# Designing a Nanobody Surface for Ribosomal Protein bS20

The target is the small ribosomal subunit protein bS20, from bacteria.

Target sequence: MPNIQSAKKRLRQSLVRRGRNRSAKSTIKTAIKRLQASVQAKEFDAARAQLTSLSKLLDQTASKGIIHSNKASRTKSRLSHFVKKAAAA

Starting nanobody, numbered sequentially from its first residue: QVQLQESGGGLVQAGGSLRLSCAGSGRTLSDYSVAWFRQAPGKEREFVSSILGDEGFTVYRDSVKGRFTIARDNAANAVYLQMNSLKPEDTAVYYCAAREADGDRRYWGQGTQVTVSS

In silico complex, binder last:
């Protein structure tokens, strides 16, 4: 029969995994907000650098199964278009 | 209009450190977003890092994250780029540039040479 220590270990591992997934999604959300702030400030060189970093983060997060690959691709496309359109205005 | 002067460049061995300074005159840099760019021979000028506004919102190109740190010193009317763990690929002329918050115009320094030997 599993003992209380085995059950506590399984609970801790589940909480750690949930925390890591939430942290990864929060990191993406923060990076998007910062990209938007750079665009609003007309700092398009900074925005393009942020887009490169965020694209890698989206791909890495999708490869870990934290977000779906279709979501990562759609988000990259939308943000690239957003930066391109703002820089042309 | 603000005038910018870079300093702190030089020759350093790979793995070494340098601190670049961008000193402002004529206007206070606290009213500006300040960025560092670099240009190696035969290459286009590329973005390195920026610090936006007074609150220190910073951006780095991926290849320098964790090695370079941009910081503002309003008392000295300057912005610094601390460059650690330098690589030969970091060899370039480094330029600082400033943009006023509501302005479209960017002001450039004359550049400082950084050479990293292997």
């Amino acid at each position: 029969m599993p003992n209380i220590q085995s059950a506590k270990k399984r609970l801790r591992q589940s909480l750690v995994r949930r925390g890591r997934n939430r942290s990864a999604k929060s990191t993406i959300k923060t990076a998007i907000k910062r990209l938007q702030a750079s665009v609003q400030a007309k700092e398009f060189d900074a925005a393009r650098a942020q887009l490169t970093s965020l694209s890698k983060l989206l791909d890495q997060t999708a490869s870990k199964g934290i977000i779906h690959s279709n979501k990562a691709s759609r988000t990259k496309s939308r943000l690239s278009h957003f930066v391109k359109k703002a820089a042309a205005a | 209009q603000v005038q910018l002067q870079e300093s702190g460049g030089g020759l350093v061995q790979a793995g070494g450190s340098l601190r670049l300074s961008c000193a402002g005159s004529g206007r206070t840099l606290s009213d500006y977003s300040v960025a560092w760019f670099r240009q190696a021979p035969g290459k286009e000028r590329e973005f390195v890092s920026s610090i936006l506004g007074d609150e220190g919102f910073t951006v780095y190109r991926d290849s320098v994250k964790g090695r370079f740190t941009i910081a503002r010193d309003n008392a000295a009317n300057a912005v610094y780029l601390q460059m650690n763990s330098l690589k030969p690929e970091d060899t370039a002329v480094y330029y600082c540039a400033a943009r006023e918050a509501d302005g479209d115009r960017r002001y450039w320094g004359q550049g400082t040479q950084v050479t990293v030997s292997s």

Every structure and every outcome described here was computed by a model; none was measured in an experiment.

## Val59 in CDR2 and the charged residues of CDR3

Trial 1 put tyrosine in place of Val59, in CDR2 of the binder. The edited design was far less likely to bind, by the model, and the starting design stayed the best so far. Val59 had packed against the target's Ala46 and Gln50, which lie on a helix. With tyrosine, the model found no placement it trusted, so no new contacts can be read. A likely reason is size: tyrosine is much bulkier than valine, and it brings a polar hydroxyl to a spot that had held a small, greasy side chain.

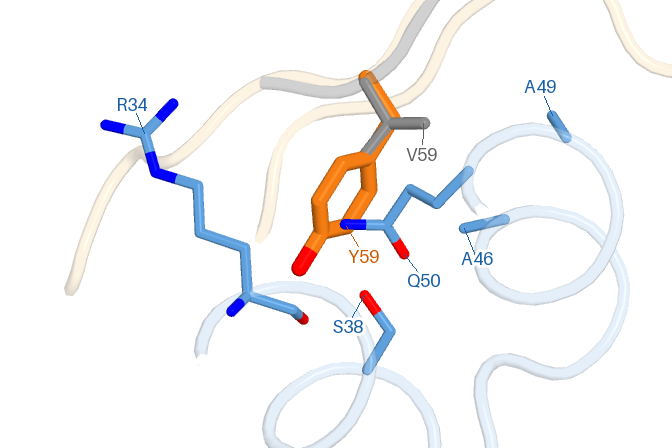
Tyrosine in place of Val59, with the variant laid onto the earlier design's pose: the old side chain is gray, the new one orange, and the target's Arg34, Ser38, Ala46, Ala49 and Gln50 are blue. Dashes in these pictures mark polar contacts in a single prediction; some don't hold up in repeat predictions, and the text doesn't count them.

Trial 2 put glutamate in place of Asp104, in CDR3, keeping the negative charge on a slightly longer side chain. Predicted affinity was essentially unchanged, and the edit was not carried forward. Asp104 had formed a salt bridge with the target's Lys42, while Glu104 held no steady contact with the target. Losing the salt bridge at no visible cost suggests that this contact, at the edge of the interface, contributed little in the model.

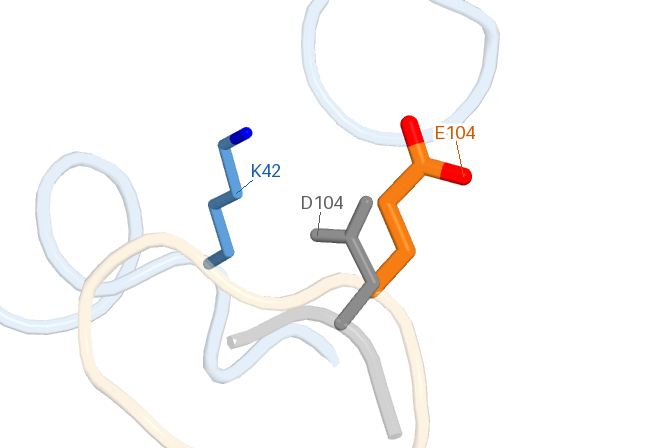
Glutamate in place of Asp104, near the target's Lys42.

Trial 3 made two edits: glycine in place of Ser33, in CDR1, and valine in place of Arg99, in CDR3. The pair was predicted to bind far worse, so neither edit was kept. Ser33 had only grazed the target's Glu43, whereas Arg99 had formed a salt bridge with that same residue. The model gave no reliable pose for the variant. Valine cannot replace arginine's positive charge, which may matter beside an acidic residue, but this trial alone cannot divide the blame between the two edits.

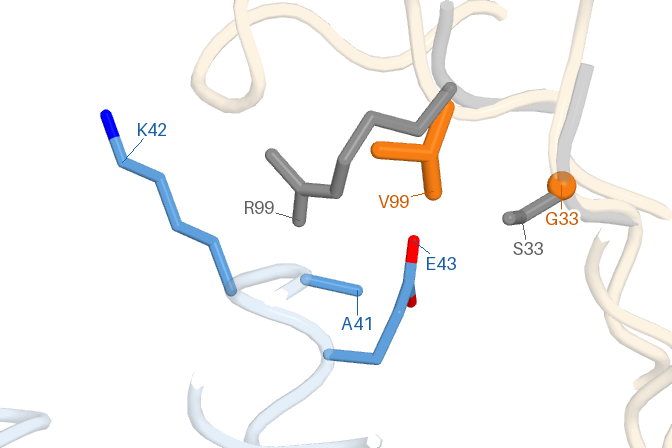
Valine in place of Arg99 and glycine in place of Ser33, with the variant laid onto the earlier design's pose, near the target's Ala41, Lys42 and Glu43.

## Position 52 in CDR2, with Ser33 and Arg99

Trial 4 also paired two edits: tyrosine in place of Leu52, in CDR2, and asparagine in place of Asp104, in CDR3. This design was predicted to bind better, and it became the best design so far, with both edits carried forward. Leu52 had packed on the target's Ser38 and Glu43. Tyr52 kept those contacts, added Ala41, and formed a hydrogen bond to Ser38. Asn104 merely grazed Lys42, where Asp104 had made a salt bridge.

Elsewhere, Ser33 gained a hydrogen bond to Glu43, and Arg99 gained one to the backbone of Ala41. Asp62 lost its salt bridge with the target's Lys56, and Arg106 lost the one with Glu43. The larger aromatic side chain at position 52 may account for the wider contact there, but the gain belongs to the pair.

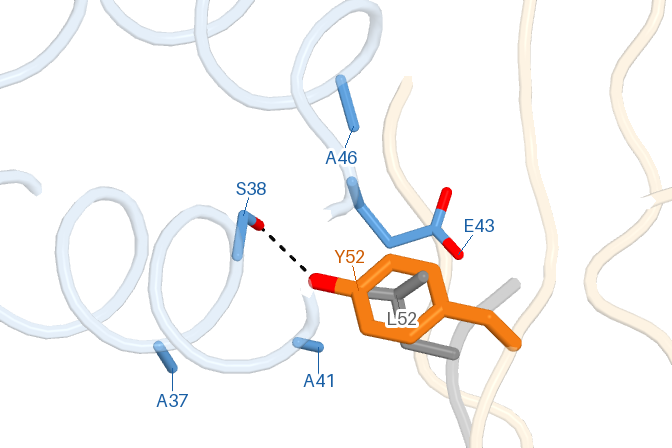
Tyrosine in place of Leu52, near the target's Ala37, Ser38, Ala41, Glu43 and Ala46.

Trial 5 put leucine in place of Tyr52 and isoleucine in place of Arg99. By the model, this version was far less likely to bind, and the best design so far was unchanged. Tyr52 had packed on the target's Ser38, Ala41 and Glu43 and hydrogen-bonded to Ser38. Arg99 had paired with Glu43, packed on Lys42 and bonded to the backbone of Ala41. None of this could be traced in the variant, which lacked a trustworthy pose. Leucine had been workable at position 52 in the starting design, so the loss of arginine's charge is a plausible contributor, though the edits were not separated.

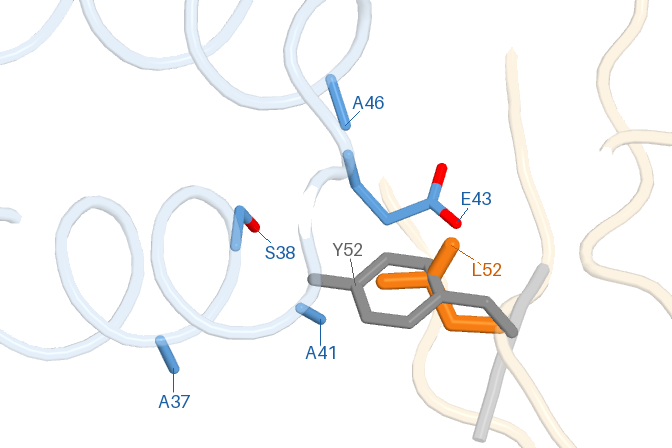
Leucine in place of Tyr52, with the variant laid onto the earlier design's pose, near the target's Ala37, Ser38, Ala41, Glu43 and Ala46.

Trial 6 put tyrosine in place of Ser33, in CDR1, and glutamate in place of Asp102, in CDR3. Predicted affinity fell sharply, and both edits were dropped. Ser33 had hydrogen-bonded to the target's Glu43, while Asp102 had only skimmed Lys42. The model could not place the new version with confidence. Tyrosine is far larger than serine, whereas glutamate differs little from aspartate, so crowding at position 33 is the likelier cause, though not a proven one.

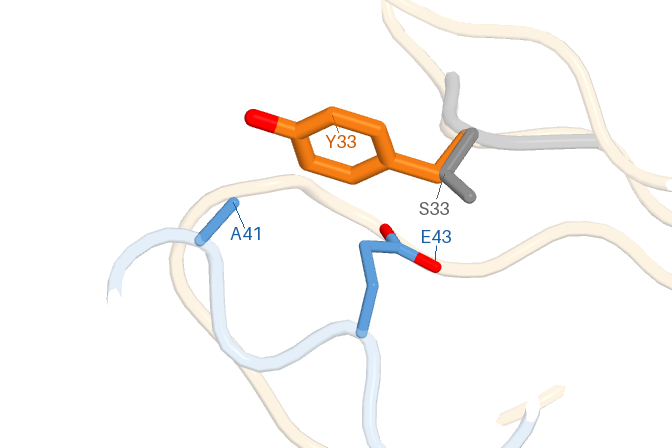
Tyrosine in place of Ser33, with the variant laid onto the earlier design's pose, near the target's Ala41 and Glu43.

Trial 7 put tryptophan in place of Ser33 and lysine in place of Arg99. It too was predicted to bind far worse than the best design so far, which stood. The serine's hydrogen bond to Glu43 and the arginine's contacts with Ala41, Lys42 and Glu43 had no dependable counterparts, because the pose was uncertain. Lysine keeps the positive charge, so loss of charge does not explain this result. The bulk of tryptophan might, but the two edits came together.

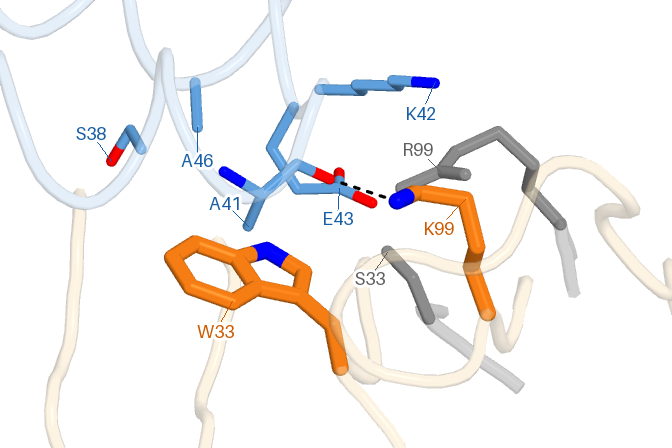
Lysine in place of Arg99 and tryptophan in place of Ser33, near the target's Ser38, Ala41, Lys42, Glu43 and Ala46.

Trial 8 put threonine in place of Ser33 and arginine in place of Tyr52. The pair was predicted to bind worse, and it was set aside. Thr33 kept the hydrogen bond to the target's Glu43 and also packed on it. Arg52 packed only on Glu43, giving up Tyr52's contacts with Ser38 and Ala41.

The binder also shifted on the target. Phe57 moved off Arg34 and onto Ala37, Ser38 and Glu43, Asp62 stopped packing on Ser53, and Arg99 lost its bond to the backbone of Ala41. Replacing an aromatic ring with a charged chain may have weakened the packing around position 52, but threonine's share is unknown.

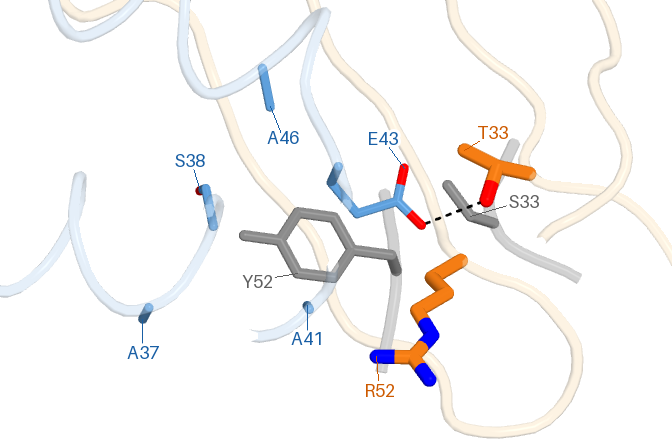
Arginine in place of Tyr52 and threonine in place of Ser33, near the target's Ala37, Ser38, Ala41, Glu43 and Ala46.

Trial 9 put arginine in place of Tyr52 again, this time with tyrosine in place of Arg99. The model rated this pair about level with the best design so far, so nothing was carried forward. Arg52 formed a salt bridge with the target's Glu43, the residue Arg99 had paired with before, and Tyr99 hydrogen-bonded to Asp45. One reading is that Arg52 supplied the positive charge that position 99 had given up, so the two changes may have offset each other.

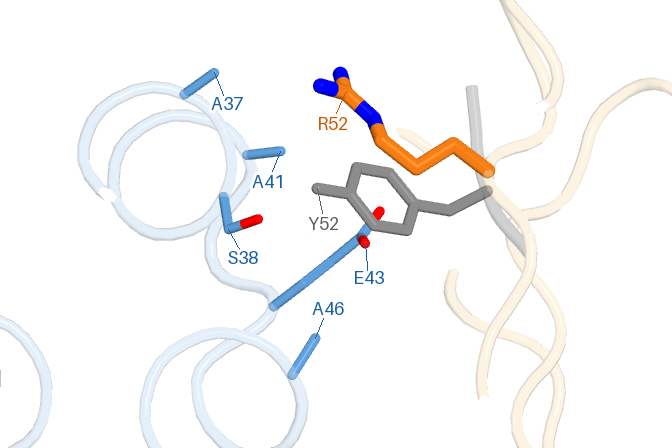
Arginine in place of Tyr52, near the target's Ala37, Ser38, Ala41, Glu43 and Ala46.

## Phe57 and Val59 in CDR2

Trial 10 put tyrosine in place of Phe57, in CDR2, which adds a hydroxyl to the ring. Predicted affinity hardly moved, and phenylalanine was retained. Phe57 had packed on the target's Arg34, and Tyr57 only brushed against it. The model seems to have placed little weight on this contact.

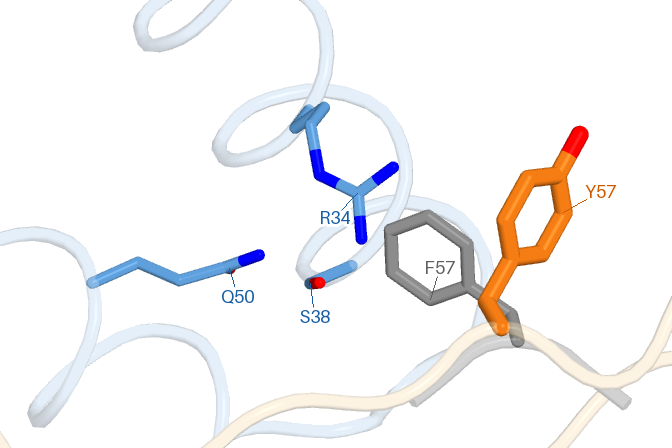
Tyrosine in place of Phe57, near the target's Arg34, Ser38 and Gln50.

Trial 11 returned to Val59, replacing it with histidine. The design became far less likely to bind, by the model, and valine stayed. Val59 had still been packing on the target's Ala46 and Gln50, and the histidine variant had no pose firm enough to show what replaced that. Histidine, like tyrosine, is larger and more polar than valine, so the same inference covers both: this spot appears to suit a small, greasy side chain.

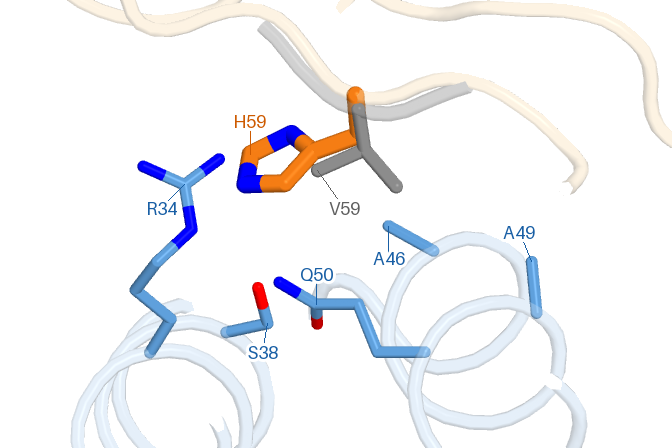
Histidine in place of Val59, with the variant laid onto the earlier design's pose, near the target's Arg34, Ser38, Ala46, Ala49 and Gln50.

## The three loops around Arg34 and Glu43

Trial 12 put proline in place of Ser33, in CDR1, and alanine in place of Tyr52, in CDR2. The pair was predicted to bind far worse, and the best design so far was kept. Ser33 had hydrogen-bonded to the target's Glu43, and Tyr52 had covered Ser38, Ala41 and Glu43. No convincing pose emerged for the variant. Alanine is too small to reproduce the tyrosine's packing, which may be part of the story, but proline's effect cannot be separated from it.

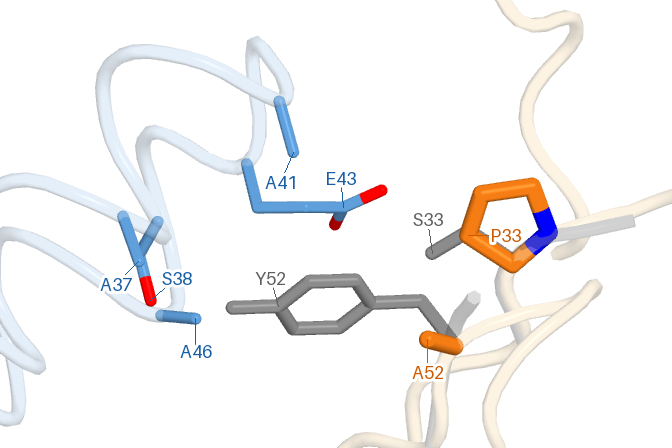
Alanine in place of Tyr52 and proline in place of Ser33, with the variant laid onto the earlier design's pose, near the target's Ala37, Ser38, Ala41, Glu43 and Ala46.

Trial 13 put glycine in place of Thr58, in CDR2. It was predicted to bind worse, and threonine remained. The backbone of Thr58 had hydrogen-bonded to the target's Arg34. In the variant the binder sat differently, and Gly58 just touched Ser53. Because the lost bond came from the backbone rather than the threonine side chain, the contacts do not say why this edit moved the binder.

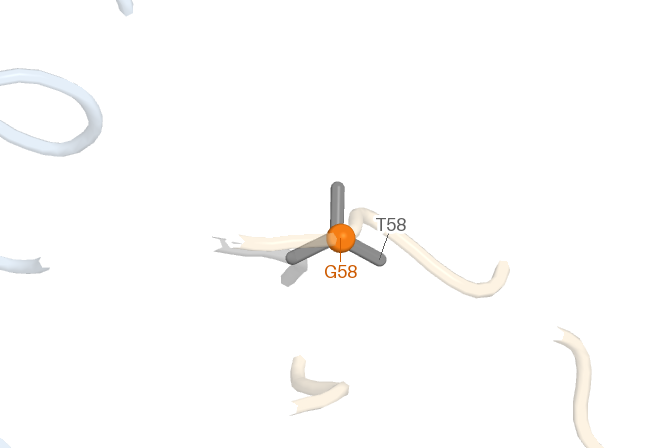
Glycine in place of Thr58, with the old binder laid onto the new pose; no target residue is close enough to be drawn.

Trial 14 tested glycine in place of Ser33 on its own. The model saw no real difference in binding, and serine was kept. Ser33 had hydrogen-bonded to the target's Glu43; glycine, with no side chain to offer, made only slight contact there. That bond therefore appears to be worth little in the model. The result also shifts suspicion for trial 3 toward the loss of Arg99, though that trial began from a different design.

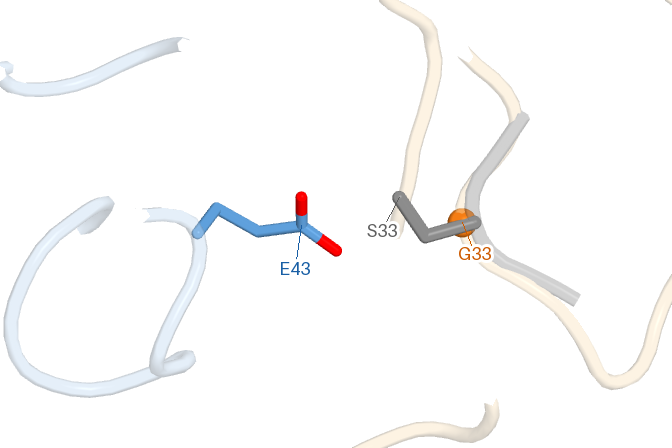
Glycine in place of Ser33, near the target's Glu43.

Trial 15 tested tyrosine in place of Ser33 on its own. Predicted affinity dropped steeply, and the edit was rejected. Instead of bonding to Glu43, Tyr33 packed on the target's Arg34 and hydrogen-bonded to Gln50, with the whole binder in a different position. New contacts did not rescue the design. Since glycine was tolerated here, tyrosine's size is a more likely problem than the missing serine bond.

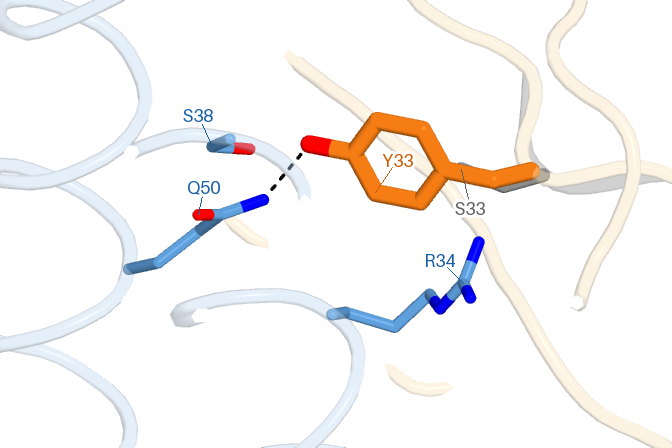
Tyrosine in place of Ser33, with the old binder laid onto the new pose, near the target's Arg34, Ser38 and Gln50.

Trial 16 put glycine in place of Arg99, in CDR3, with no other edit. The design was predicted to bind far worse, and arginine stayed. Arg99 had formed a salt bridge with the target's Glu43, packed on Lys42 and hydrogen-bonded to the backbone of Ala41. Glycine has neither the charge nor the length to do any of this, which probably explains why the model lost confidence in the pose.

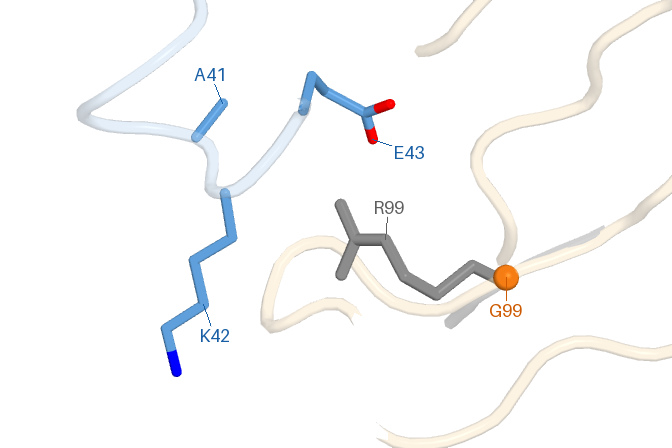
Glycine in place of Arg99, with the variant laid onto the earlier design's pose, near the target's Ala41, Lys42 and Glu43.

## Phe57, Arg106 and position 52

Trial 17 put leucine in place of Phe57, exchanging an aromatic side chain for a smaller greasy one. Binding was predicted to be much the same, and phenylalanine was left in place. Phe57's packing on the target's Arg34 disappeared, and Leu57 found no lasting contact of its own. As with tyrosine here, losing most of this contact cost little in the model.

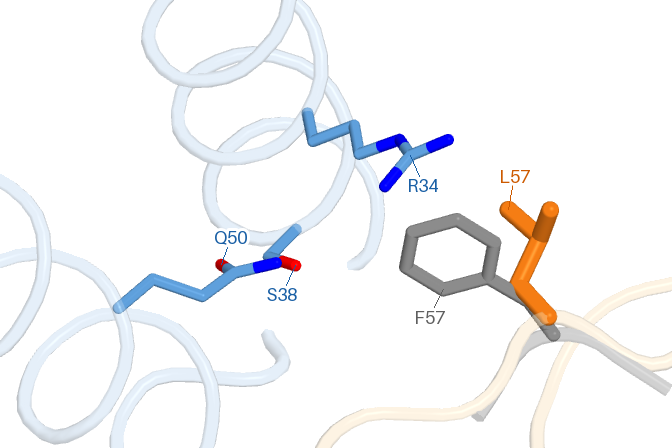
Leucine in place of Phe57, near the target's Arg34, Ser38 and Gln50.

Trial 18 put tryptophan in place of Phe57 and asparagine in place of Arg106, in CDR3. Together they were predicted to bind worse, and neither was adopted. Trp57 packed on the target's Ala31, Gln50, Ser53 and Leu54 and hydrogen-bonded to Ser53, but the binder had taken up a different position. Arg106's salt bridge with Asp45 gave way to a hydrogen bond from Asn106 to Glu43. Tryptophan's bulk and the lost positive charge are both possible causes, and the trial does not separate them.

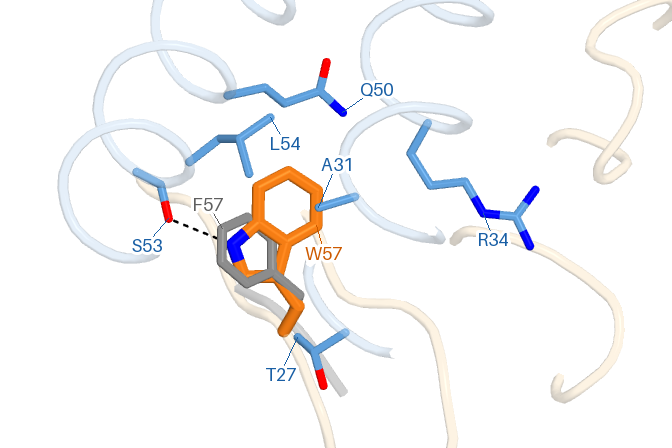
Tryptophan in place of Phe57, with the old binder laid onto the new pose, near the target's Thr27, Ala31, Arg34, Gln50, Ser53 and Leu54.

Trial 19 put phenylalanine in place of Tyr52, removing only the hydroxyl. The design was predicted to bind better and became the new best, with Phe52 carried forward. Phe52 still packed on the target's Ser38, Ala41 and Glu43, but the hydrogen bond to Ser38 was gone. Phe57 added packing on Ala37, and Asp62 regained its salt bridge with Lys56. The aromatic ring appears to matter more here than the hydroxyl did.

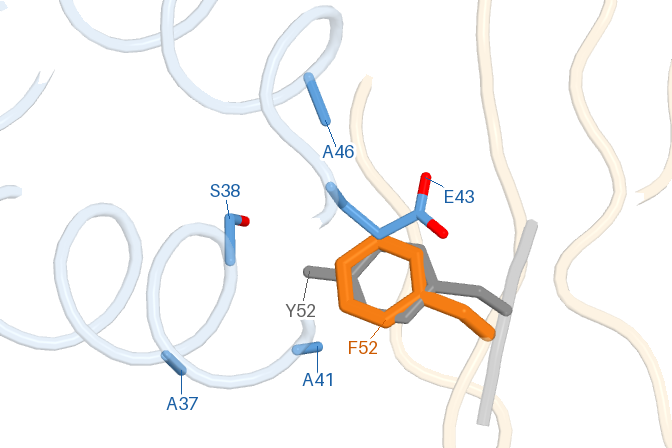
Phenylalanine in place of Tyr52, near the target's Ala37, Ser38, Ala41, Glu43 and Ala46.

## The final design

The best design overall was the one from trial 19. It differs from the start by phenylalanine in place of Leu52 and asparagine in place of Asp104, and it was predicted to bind far better than the starting design.

Final nanobody sequence: QVQLQESGGGLVQAGGSLRLSCAGSGRTLSDYSVAWFRQAPGKEREFVSSIFGDEGFTVYRDSVKGRFTIARDNAANAVYLQMNSLKPEDTAVYYCAAREADGNRRYWGQGTQVTVSS

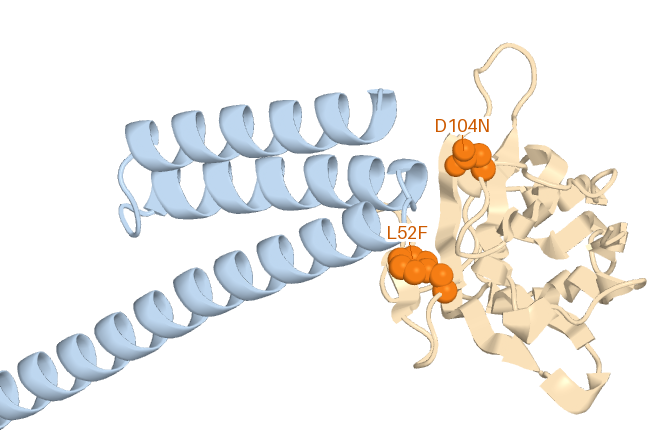
The whole final complex, with the target in pale blue, the binder in pale orange, and the side chains that differ from the start as orange spheres.

## What this target wants from a binder

The predictions favor a flat aromatic side chain at position 52, packed on the target's Ser38, Ala41 and Glu43. Phenylalanine did better than tyrosine in a direct comparison. Arginine gave mixed results in two different pairs, and alanine appeared only in a pair that did far worse.

At position 59 they favor valine, small and greasy, against Ala46 and Gln50. Tyrosine and histidine each did far worse alone, so larger, more polar side chains are best avoided there.

Position 99 favors arginine, which reaches Glu43, Lys42 and the backbone of Ala41. Glycine alone did far worse. Valine, isoleucine and lysine also did far worse, but always beside another edit. Tyrosine held level only when arginine at position 52 met Glu43 instead.

Position 33 calls for something small. Serine and glycine were about equal, while tyrosine did far worse even alone. Tryptophan and proline failed only in pairs, so the evidence against them is weaker.

Position 57 is more forgiving: phenylalanine, tyrosine and leucine were about equal, and tryptophan's poor showing came with a second edit. Threonine is favored over glycine at position 58, for reasons the contacts leave open.

At position 104, glutamate matched aspartate, and asparagine's own contribution was never isolated. The effects of changing Asp102 or Arg106 also remain unresolved. Phe37, Phe47, Asp62 and Lys65, in the framework, were never edited. In the final model, the first two pack on Asp45, with Phe47 also reaching Ala46 and Ala49, and Asp62 engages Ser53 and Lys56. Keeping them is the cautious choice, not a tested one.

Overall, the predictions favor greasy packing along the helix and a positive charge facing Glu43, with little bulk at positions 33 and 59. They also caution against counting contacts: some edits lost a bond at no predicted cost, while others gained several and still did worse.